The target is a bacterial toxin of the BrnT family, and the sequence used here may represent a single domain of the protein.

Target sequence: MKIDDFMWLPTIVEKLDSKHGVSPEEAEEVFFNKPRFLFVETGLHADEDVYSASGRTNSGRYMVVFFIRKESNTALIISARDMDRKERKRYERK

The binding site spans a largely hydrophobic stretch of β-strands, including Val40, Val50, Phe66, Ile68 and Ile78. Around it lie the helical residues Lys15 and Lys19, a loop bearing Thr42, Leu44 and Glu48, and the charged residues Arg81 and Asp84. The binder is a nanobody, numbered sequentially along its chain rather than by an antibody scheme.

Starting nanobody: QVQLVESGGGLVQVGGSLRLSCVVSGSIFVLLIMGWYRQAPGKRREMVADIDLLGSTKYAGSVKGRFTISRDNAKKTSYLQMNNVKPEDTGVYYCRLEFLDDYWGQGTQVTVSS

This is the structural model for those sequences.
């Protein structure tokens, strides 16, 4: 999977900042720092499937970013959080 | 319209077990974080447990090791398995869904009797 562009809804930007302490820049960095992609679930419509990207920010923060893959290798970011302990162990073994 | 419907509440003896269910209906884009909150009379509503799309969980310290949250994405349902219940677990349990907004159920009463 290749992701090289991003879409943001204002409500998601606000929620990431206030509830998760994540900036849009931090979330996007994950996609360029050895990201590992996982299919998560089928969306409401055929082109709304949810994926996760696991990786690190430029500052070294271990993150999971949930997104919808859009056309033209574009991710619509819907959430982001720190990896839990099992996820970090799994990520570091690869 | 999104609706959250809790079930499984009722009377349970101290040390007993109870399983709560929350079914999400309506048109919602994604069930990002599903959770359970509770409120005892005269107290603030408190987080009990939550679970995200990948199954990552968080628990309040007072229930850790006794309660287990799980989810079935195909059924749009979250479950709260309550084991070894205590009198302090008495209260109204609310299902929560977090995405763009917070969605809440109407609540189900859990009463722990000795």
């Amino acid at each position: 999977m290749k992701i090289d562009d991003f879409m943001w809804l204002p409500t998601i930007v606000e929620k990431l900042d206030s509830k998760h302490g994540v900036s849009p820049e931090e979330a996007e960095e994950v996609f360029f720092n050895k990201p590992r992609f996982l299919f998560v679930e089928t969306g409401l419509h055929a082109d709304e499937d949810v994926y996760s990207a696991s990786g690190r920010t430029n500052s070294g923060r271990y993150m999971v970013v949930f997104f919808i893959r859009k056309e033209s290798n574009t991710a619509l970011i819907i959430s982001a959080r720190d990896m839990d302990r099992k996820e970090r162990k799994r990520y570091e073994r690869k | 319209q999104v609706q959250l419907v809790e079930s499984g509440g009722g009377l349970v003896q101290v040390g007993g077990s109870l399983r709560l269910s929350c079914v999400v209906s309506g048109s919602i884009f994604v069930l990002l974080i599903m959770g359970w909150y509770r409120q005892a009379p005269g107290k603030r509503r408190e987080m009990v447990a939550d679970i995200d799309l990948l199954g990552s969980t968080k628990y309040a310290g007072s229930v850790k090791g006794r309660f287990t949250i799980s989810r079935d994405n195909a059924k749009k349902t979250s479950y709260l398995q309550m084991n070894n219940v205590k009198p302090e677990d008495t209260g109204v349990y609310y299902c929560r869904l977090e995405f763009l907004d917070d969605y809440w159920g109407q609540g189900t009463q859990v009463t722990v009797s000795s």

All structures and binding effects described here are computed, and none is measured. Each round makes one replacement in the parent, meaning the best design so far, and is judged against it.

## Round 1: L32F

L32F, in CDR1, has a negative predicted effect. The binder's Leu32 rests against Phe66 and Ser79 of the target, whereas the phenylalanine variant cannot be placed reliably. The ring may be too bulky, but there are no dependable contacts to confirm this.

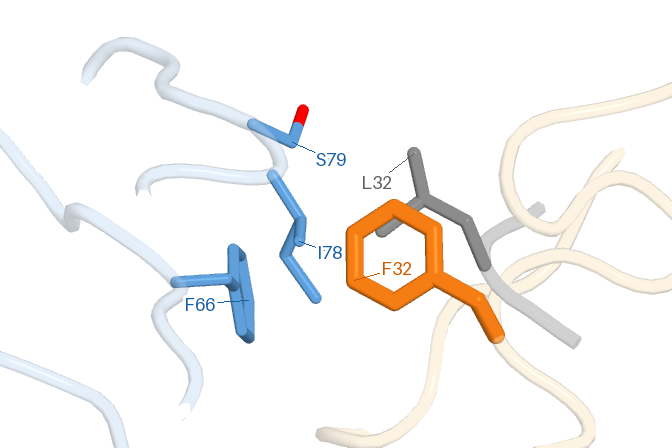
L32F beside target Phe66, Ile78 and Ser79, with the old side chain gray, the new one orange and target residues blue, as in all close-ups. Throughout, dashed lines are the polar contacts of just the one model drawn; the text follows the consensus of the predictions, so the two can differ.

## Round 2: F29Y

For F29Y, also in CDR1, the predicted effect is neutral. The binder's Phe29 touches target Glu48 and Ile68. Tyrosine adds a hydrogen bond to Glu48 but gives up Ile68, a trade that appears to balance. The parent is kept.

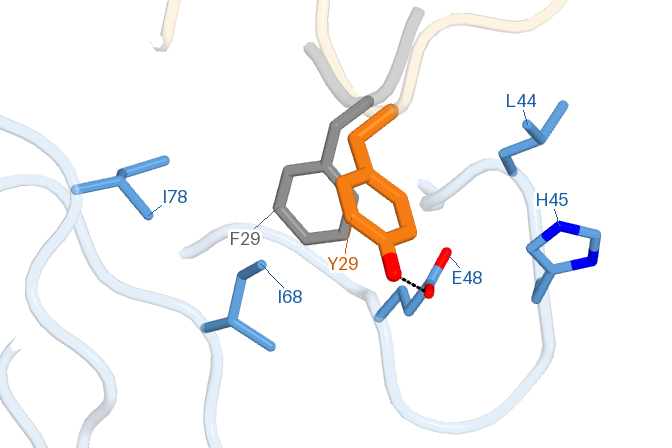
F29Y with target Leu44, Glu48 and Ile68.

## Round 3: F99D

The CDR3 replacement F99D makes no appreciable predicted difference. The binder's Phe99 lies against target Ile78 and hydrogen-bonds through its backbone to Lys15, which aspartate only grazes. The binder's Phe29 and Leu100 also lose contacts, but its Glu98 gains a salt bridge to target Lys15, perhaps in compensation.

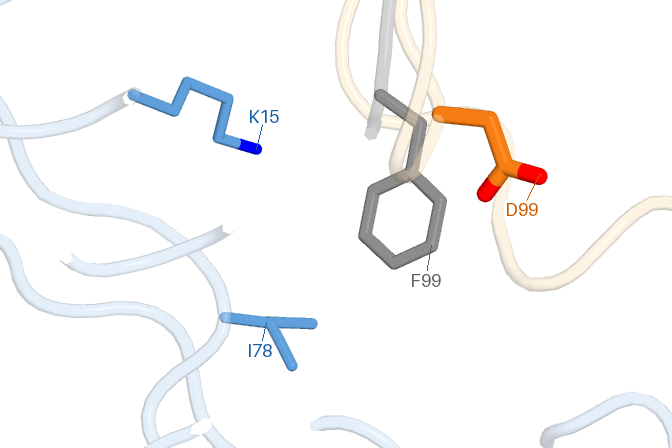
F99D with target Lys15 and Ile78.

## Round 4: L53I

L53I, in CDR2, has a large positive predicted effect and becomes the parent. Leucine contacts target Val40 and Phe66, while isoleucine contacts Val40 and Glu41. CDR1 resettles as well: the binder's Phe29 moves from target Glu48 to Leu44, Val30 reaches Glu41, and Leu32 exchanges Ser79 for Ile78. The binder's Phe99 loses its backbone bond to target Lys15. Since the two side chains are isomers, the gain probably comes from shape, with β-branching allowing better hydrophobic packing nearby.

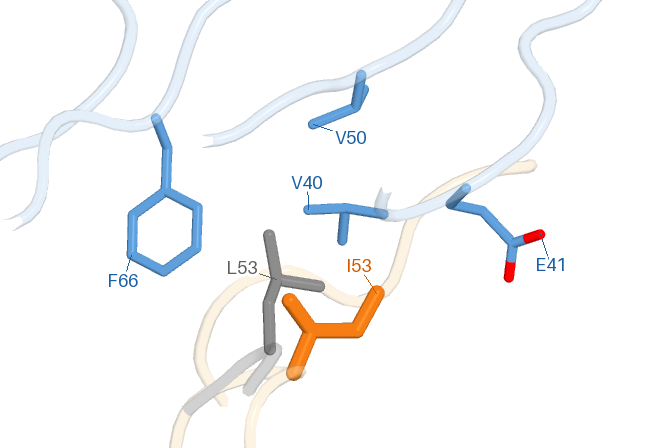
L53I with target Val40, Glu41, Val50 and Phe66.

## Round 5: I33V

With I33V in CDR1, the predicted effect is negative. The binder's Ile33 only brushes target Lys19 and Ser79, and valine makes no lasting contact. Although the binder's Phe29 regains target Glu48, its Asp52 and Phe99 lose hold of Phe66 and Val50, respectively. Ile33 may therefore matter by supporting the neighboring loops.

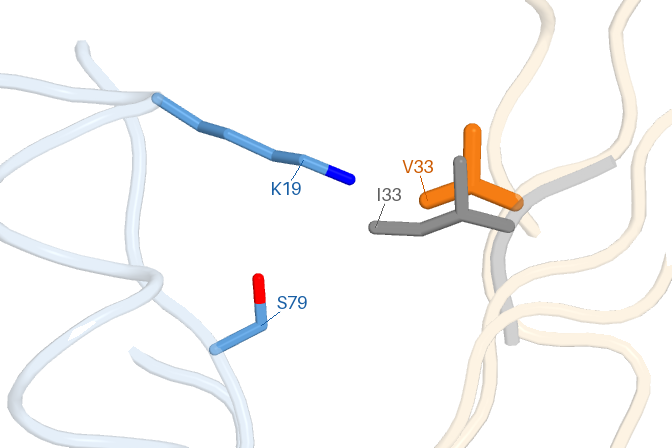
I33V with target Lys19 and Ser79.

## Round 6: L32W

The predicted effect of L32W is strongly negative. Tryptophan keeps leucine's contacts with target Phe66 and Ile78 and adds Ser79, but the nanobody changes position. New contacts form with target Ile68, Val50 and Glu41, while the binder's Phe29 leaves Leu44, Val30 leaves Glu41, and Asp50 loses its salt bridge to Lys19. The indole apparently fits only by displacing the rest of the interface.

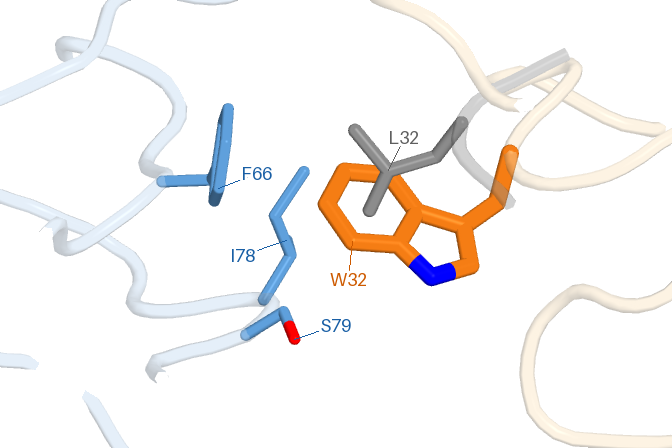
L32W with target Phe66, Ile78 and Ser79.

## Round 7: S56H

S56H, in CDR2, is neutral in its predicted effect and is not retained. Serine's hydrogen bond to target Asp84 gives way to histidine lying against Arg81 and Asp84. The binder's Lys58 also bonds to target His20 and its Phe99 reaches Ile68, without net benefit.

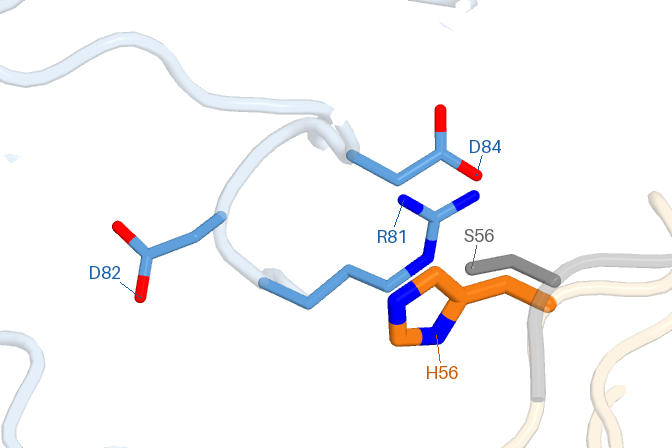
S56H with target Arg81, Asp82 and Asp84.

## Round 8: E98Q

E98Q, in CDR3, gives a negative predicted effect. The binder's Glu98 forms salt bridges with both Lys15 and Lys19 of the target, whereas glutamine keeps only a hydrogen bond to Lys19. The side chains are nearly the same size, so the lost charge is the likely cause.

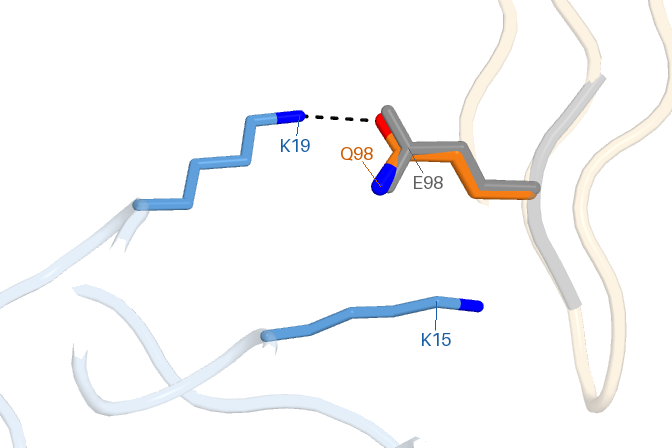
E98Q with target Lys15 and Lys19.

## Round 9: L32F

L32F, now in the parent carrying Ile53, has a large negative predicted effect. Like tryptophan, phenylalanine adds target Ser79 to the contacts with Phe66 and Ile78. Meanwhile the binder's Val30, Asp50 and Asp52 part from target Glu41, Lys19 and Phe66, respectively. Both aromatic residues seem to crowd a space that suits leucine.

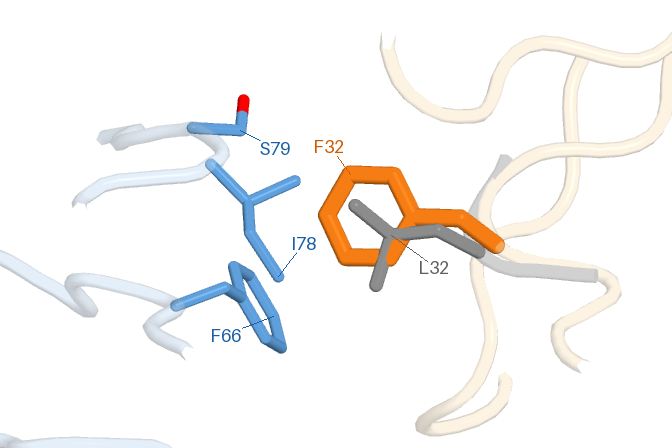
L32F with target Phe66, Ile78 and Ser79.

## Round 10: F99Y

For F99Y the predicted effect is positive, and the replacement joins L53I in the parent. Tyrosine lies against target Val50 and Ile78 just as phenylalanine does. No hydrogen bond appears for the added hydroxyl, so the contacts leave the gain unexplained.

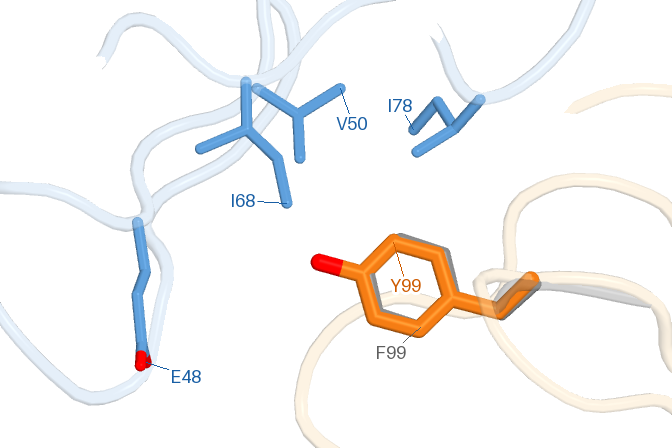
F99Y with target Glu48, Val50, Ile68 and Ile78.

## Round 11: Y99L

At the same position, Y99L has a negative predicted effect. Leucine loses target Val50 and Ile78 and makes only a backbone hydrogen bond to Lys15. The binder's Phe29 moves onto target Val50 and Ile68, while its Leu100 leaves Ile68. Tyrosine probably covers this patch better, although the neutral F99D in the starting design shows that a ring is not needed in every context.

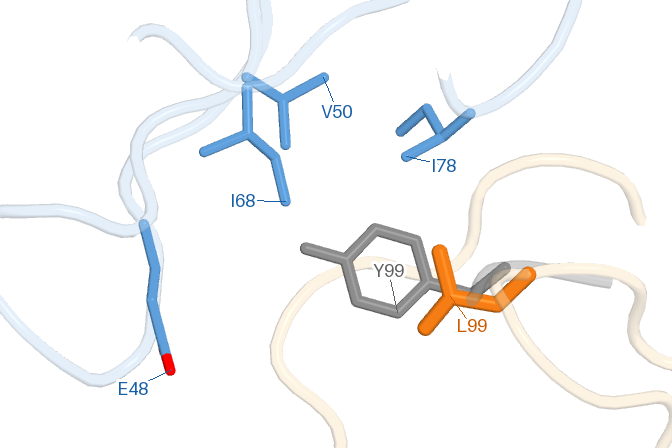
Y99L with target Val50, Ile68 and Ile78.

## Round 12: I53V

I53V leaves predicted binding essentially unchanged, and isoleucine stays. Valine keeps target Val40 and touches Phe66 in place of Glu41. These are the partners leucine had, which suggests that the β-branched shape shared by valine and isoleucine matters more than the Glu41 contact.

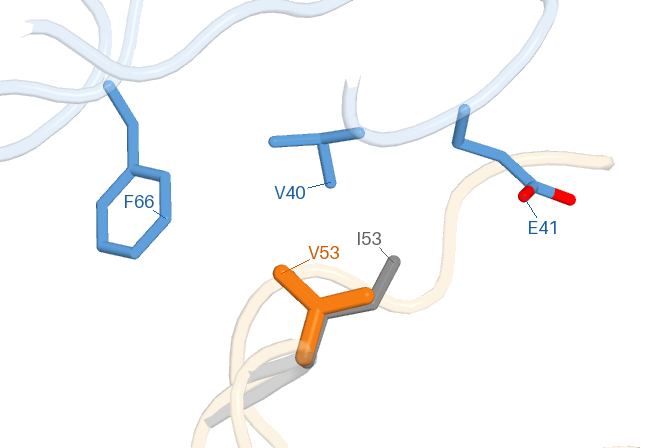
I53V with target Val40, Glu41 and Phe66.

## Round 13: F29K

The predicted effect of F29K is positive, so it is carried forward with L53I/F99Y. The binder's Phe29 leans on target Leu44, whereas lysine lies along Thr42 and hydrogen-bonds to it. A flexible polar side chain may suit this loop better than a ring. Tyrosine's bond to Glu48 brought no gain earlier, so a hydrogen bond alone seems insufficient.

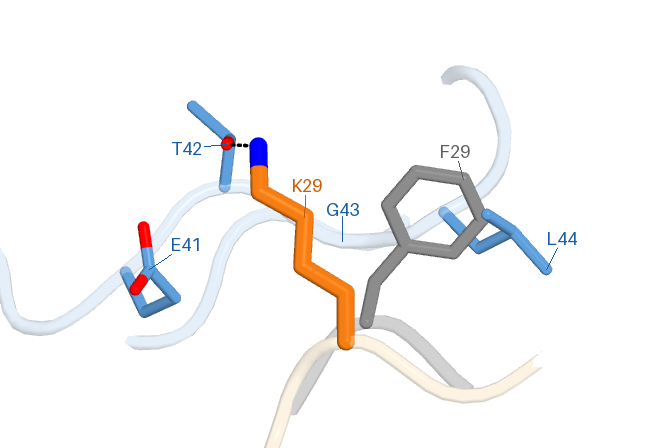
F29K with target Glu41, Thr42, Gly43 and Leu44.

## Round 14: R96S

R96S, in CDR3, has a negligible predicted effect and is not adopted. Arginine places a positive charge near target Lys15 and Lys19, while serine stays clear of the target. The binder's Glu98 gains hydrogen bonds to target His20 and Ser79, but its Asp50 loses the salt bridge to Lys19. That loss may cancel any relief from repulsion.

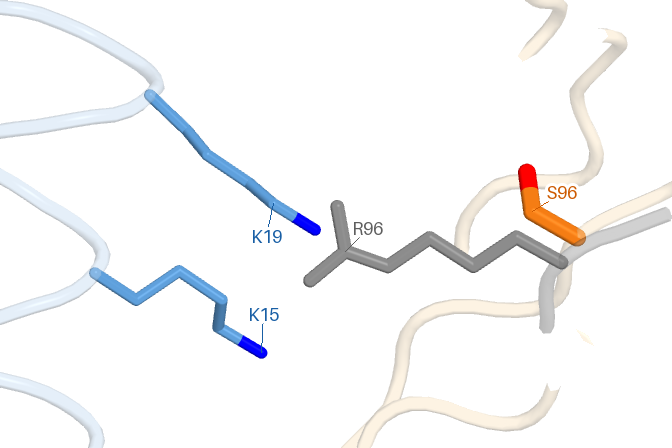
R96S with target Lys15 and Lys19.

## Round 15: L100T

With L100T, also in CDR3, the predicted effect is neutral and the parent stands. Leucine sits against target Ile68 and Ile78, which threonine only skims, along with Leu9, Thr11 and Ile12. The binder's Tyr99 takes up the Ile68 contact, possibly making good the loss.

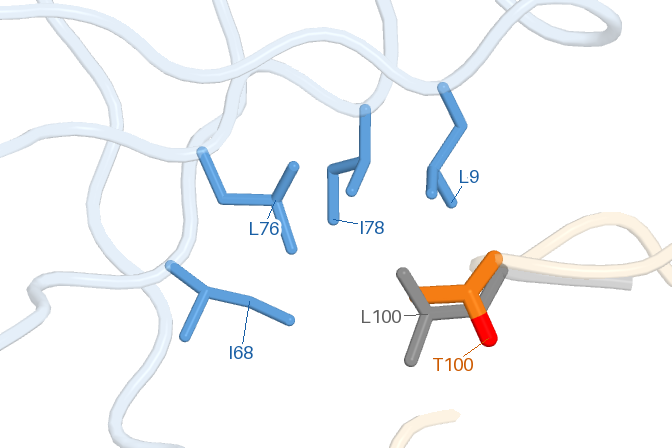
L100T with target Leu9, Ile68, Leu76 and Ile78.

## Round 16: S56L

S56L produces no clear predicted change, so serine remains. Like histidine, leucine replaces the hydrogen bond to target Asp84 with packing against Arg81 and Asp84. Three quite different side chains thus fare alike, suggesting a permissive position.

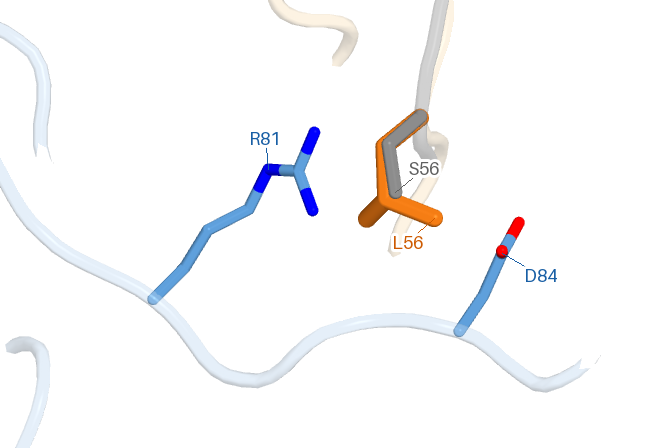
S56L with target Arg81 and Asp84.

## Round 17: L54W

For L54W, in CDR2, the predicted effect is strongly negative. The binder's Leu54 nestles against target Val40 and Phe66, but the tryptophan variant yields no trustworthy binding arrangement. Overcrowding is plausible, though it cannot be checked from contacts.

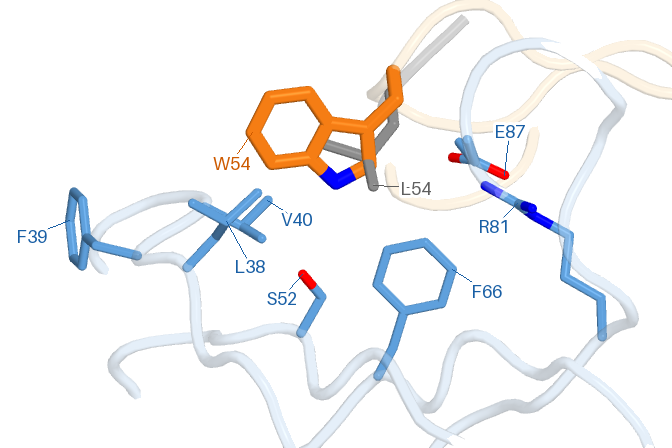
L54W laid onto the parent's pose, with target Val40, Ser52, Phe66 and Arg81.

## The resulting design

The best design overall is F29K/L53I/F99Y. Its predicted binding is far better than that of the starting nanobody, and its interface is modelled with confidence.

Final nanobody: QVQLVESGGGLVQVGGSLRLSCVVSGSIKVLLIMGWYRQAPGKRREMVADIDILGSTKYAGSVKGRFTISRDNAKKTSYLQMNNVKPEDTGVYYCRLEYLDDYWGQGTQVTVSS

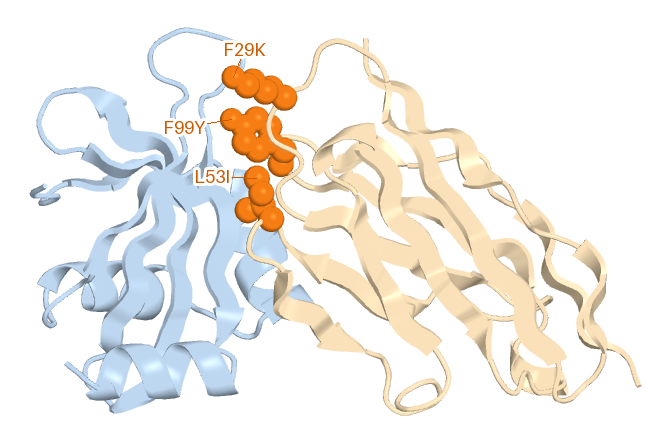
The final complex, with the target pale blue, the binder pale orange and the side chains that differ from the start as orange spheres.

The predictions favor compact aliphatic side chains over the target's Val40, Phe66 and Ile78: leucine at binder positions 32 and 54, and isoleucine or valine at 53, with Ile33 retained alongside. They favor tyrosine at binder position 99, against target Val50 and Ile78, and lysine at 29, beside target Thr42.

Around this core, the modelled interface pairs acidic binder residues with basic target residues. Glu98 bridges Lys15 and Lys19, and is the only one whose charge is tested directly. Asp50, Asp102 and Asp52 meet Lys19, Lys15 and Arg81, respectively. Binder positions 56, 96 and 100 tolerate the replacements tried. The predictions argue against aromatic bulk at 32, tryptophan at 54, shortening Ile33, leucine in place of Tyr99, and removing the negative charge at 98.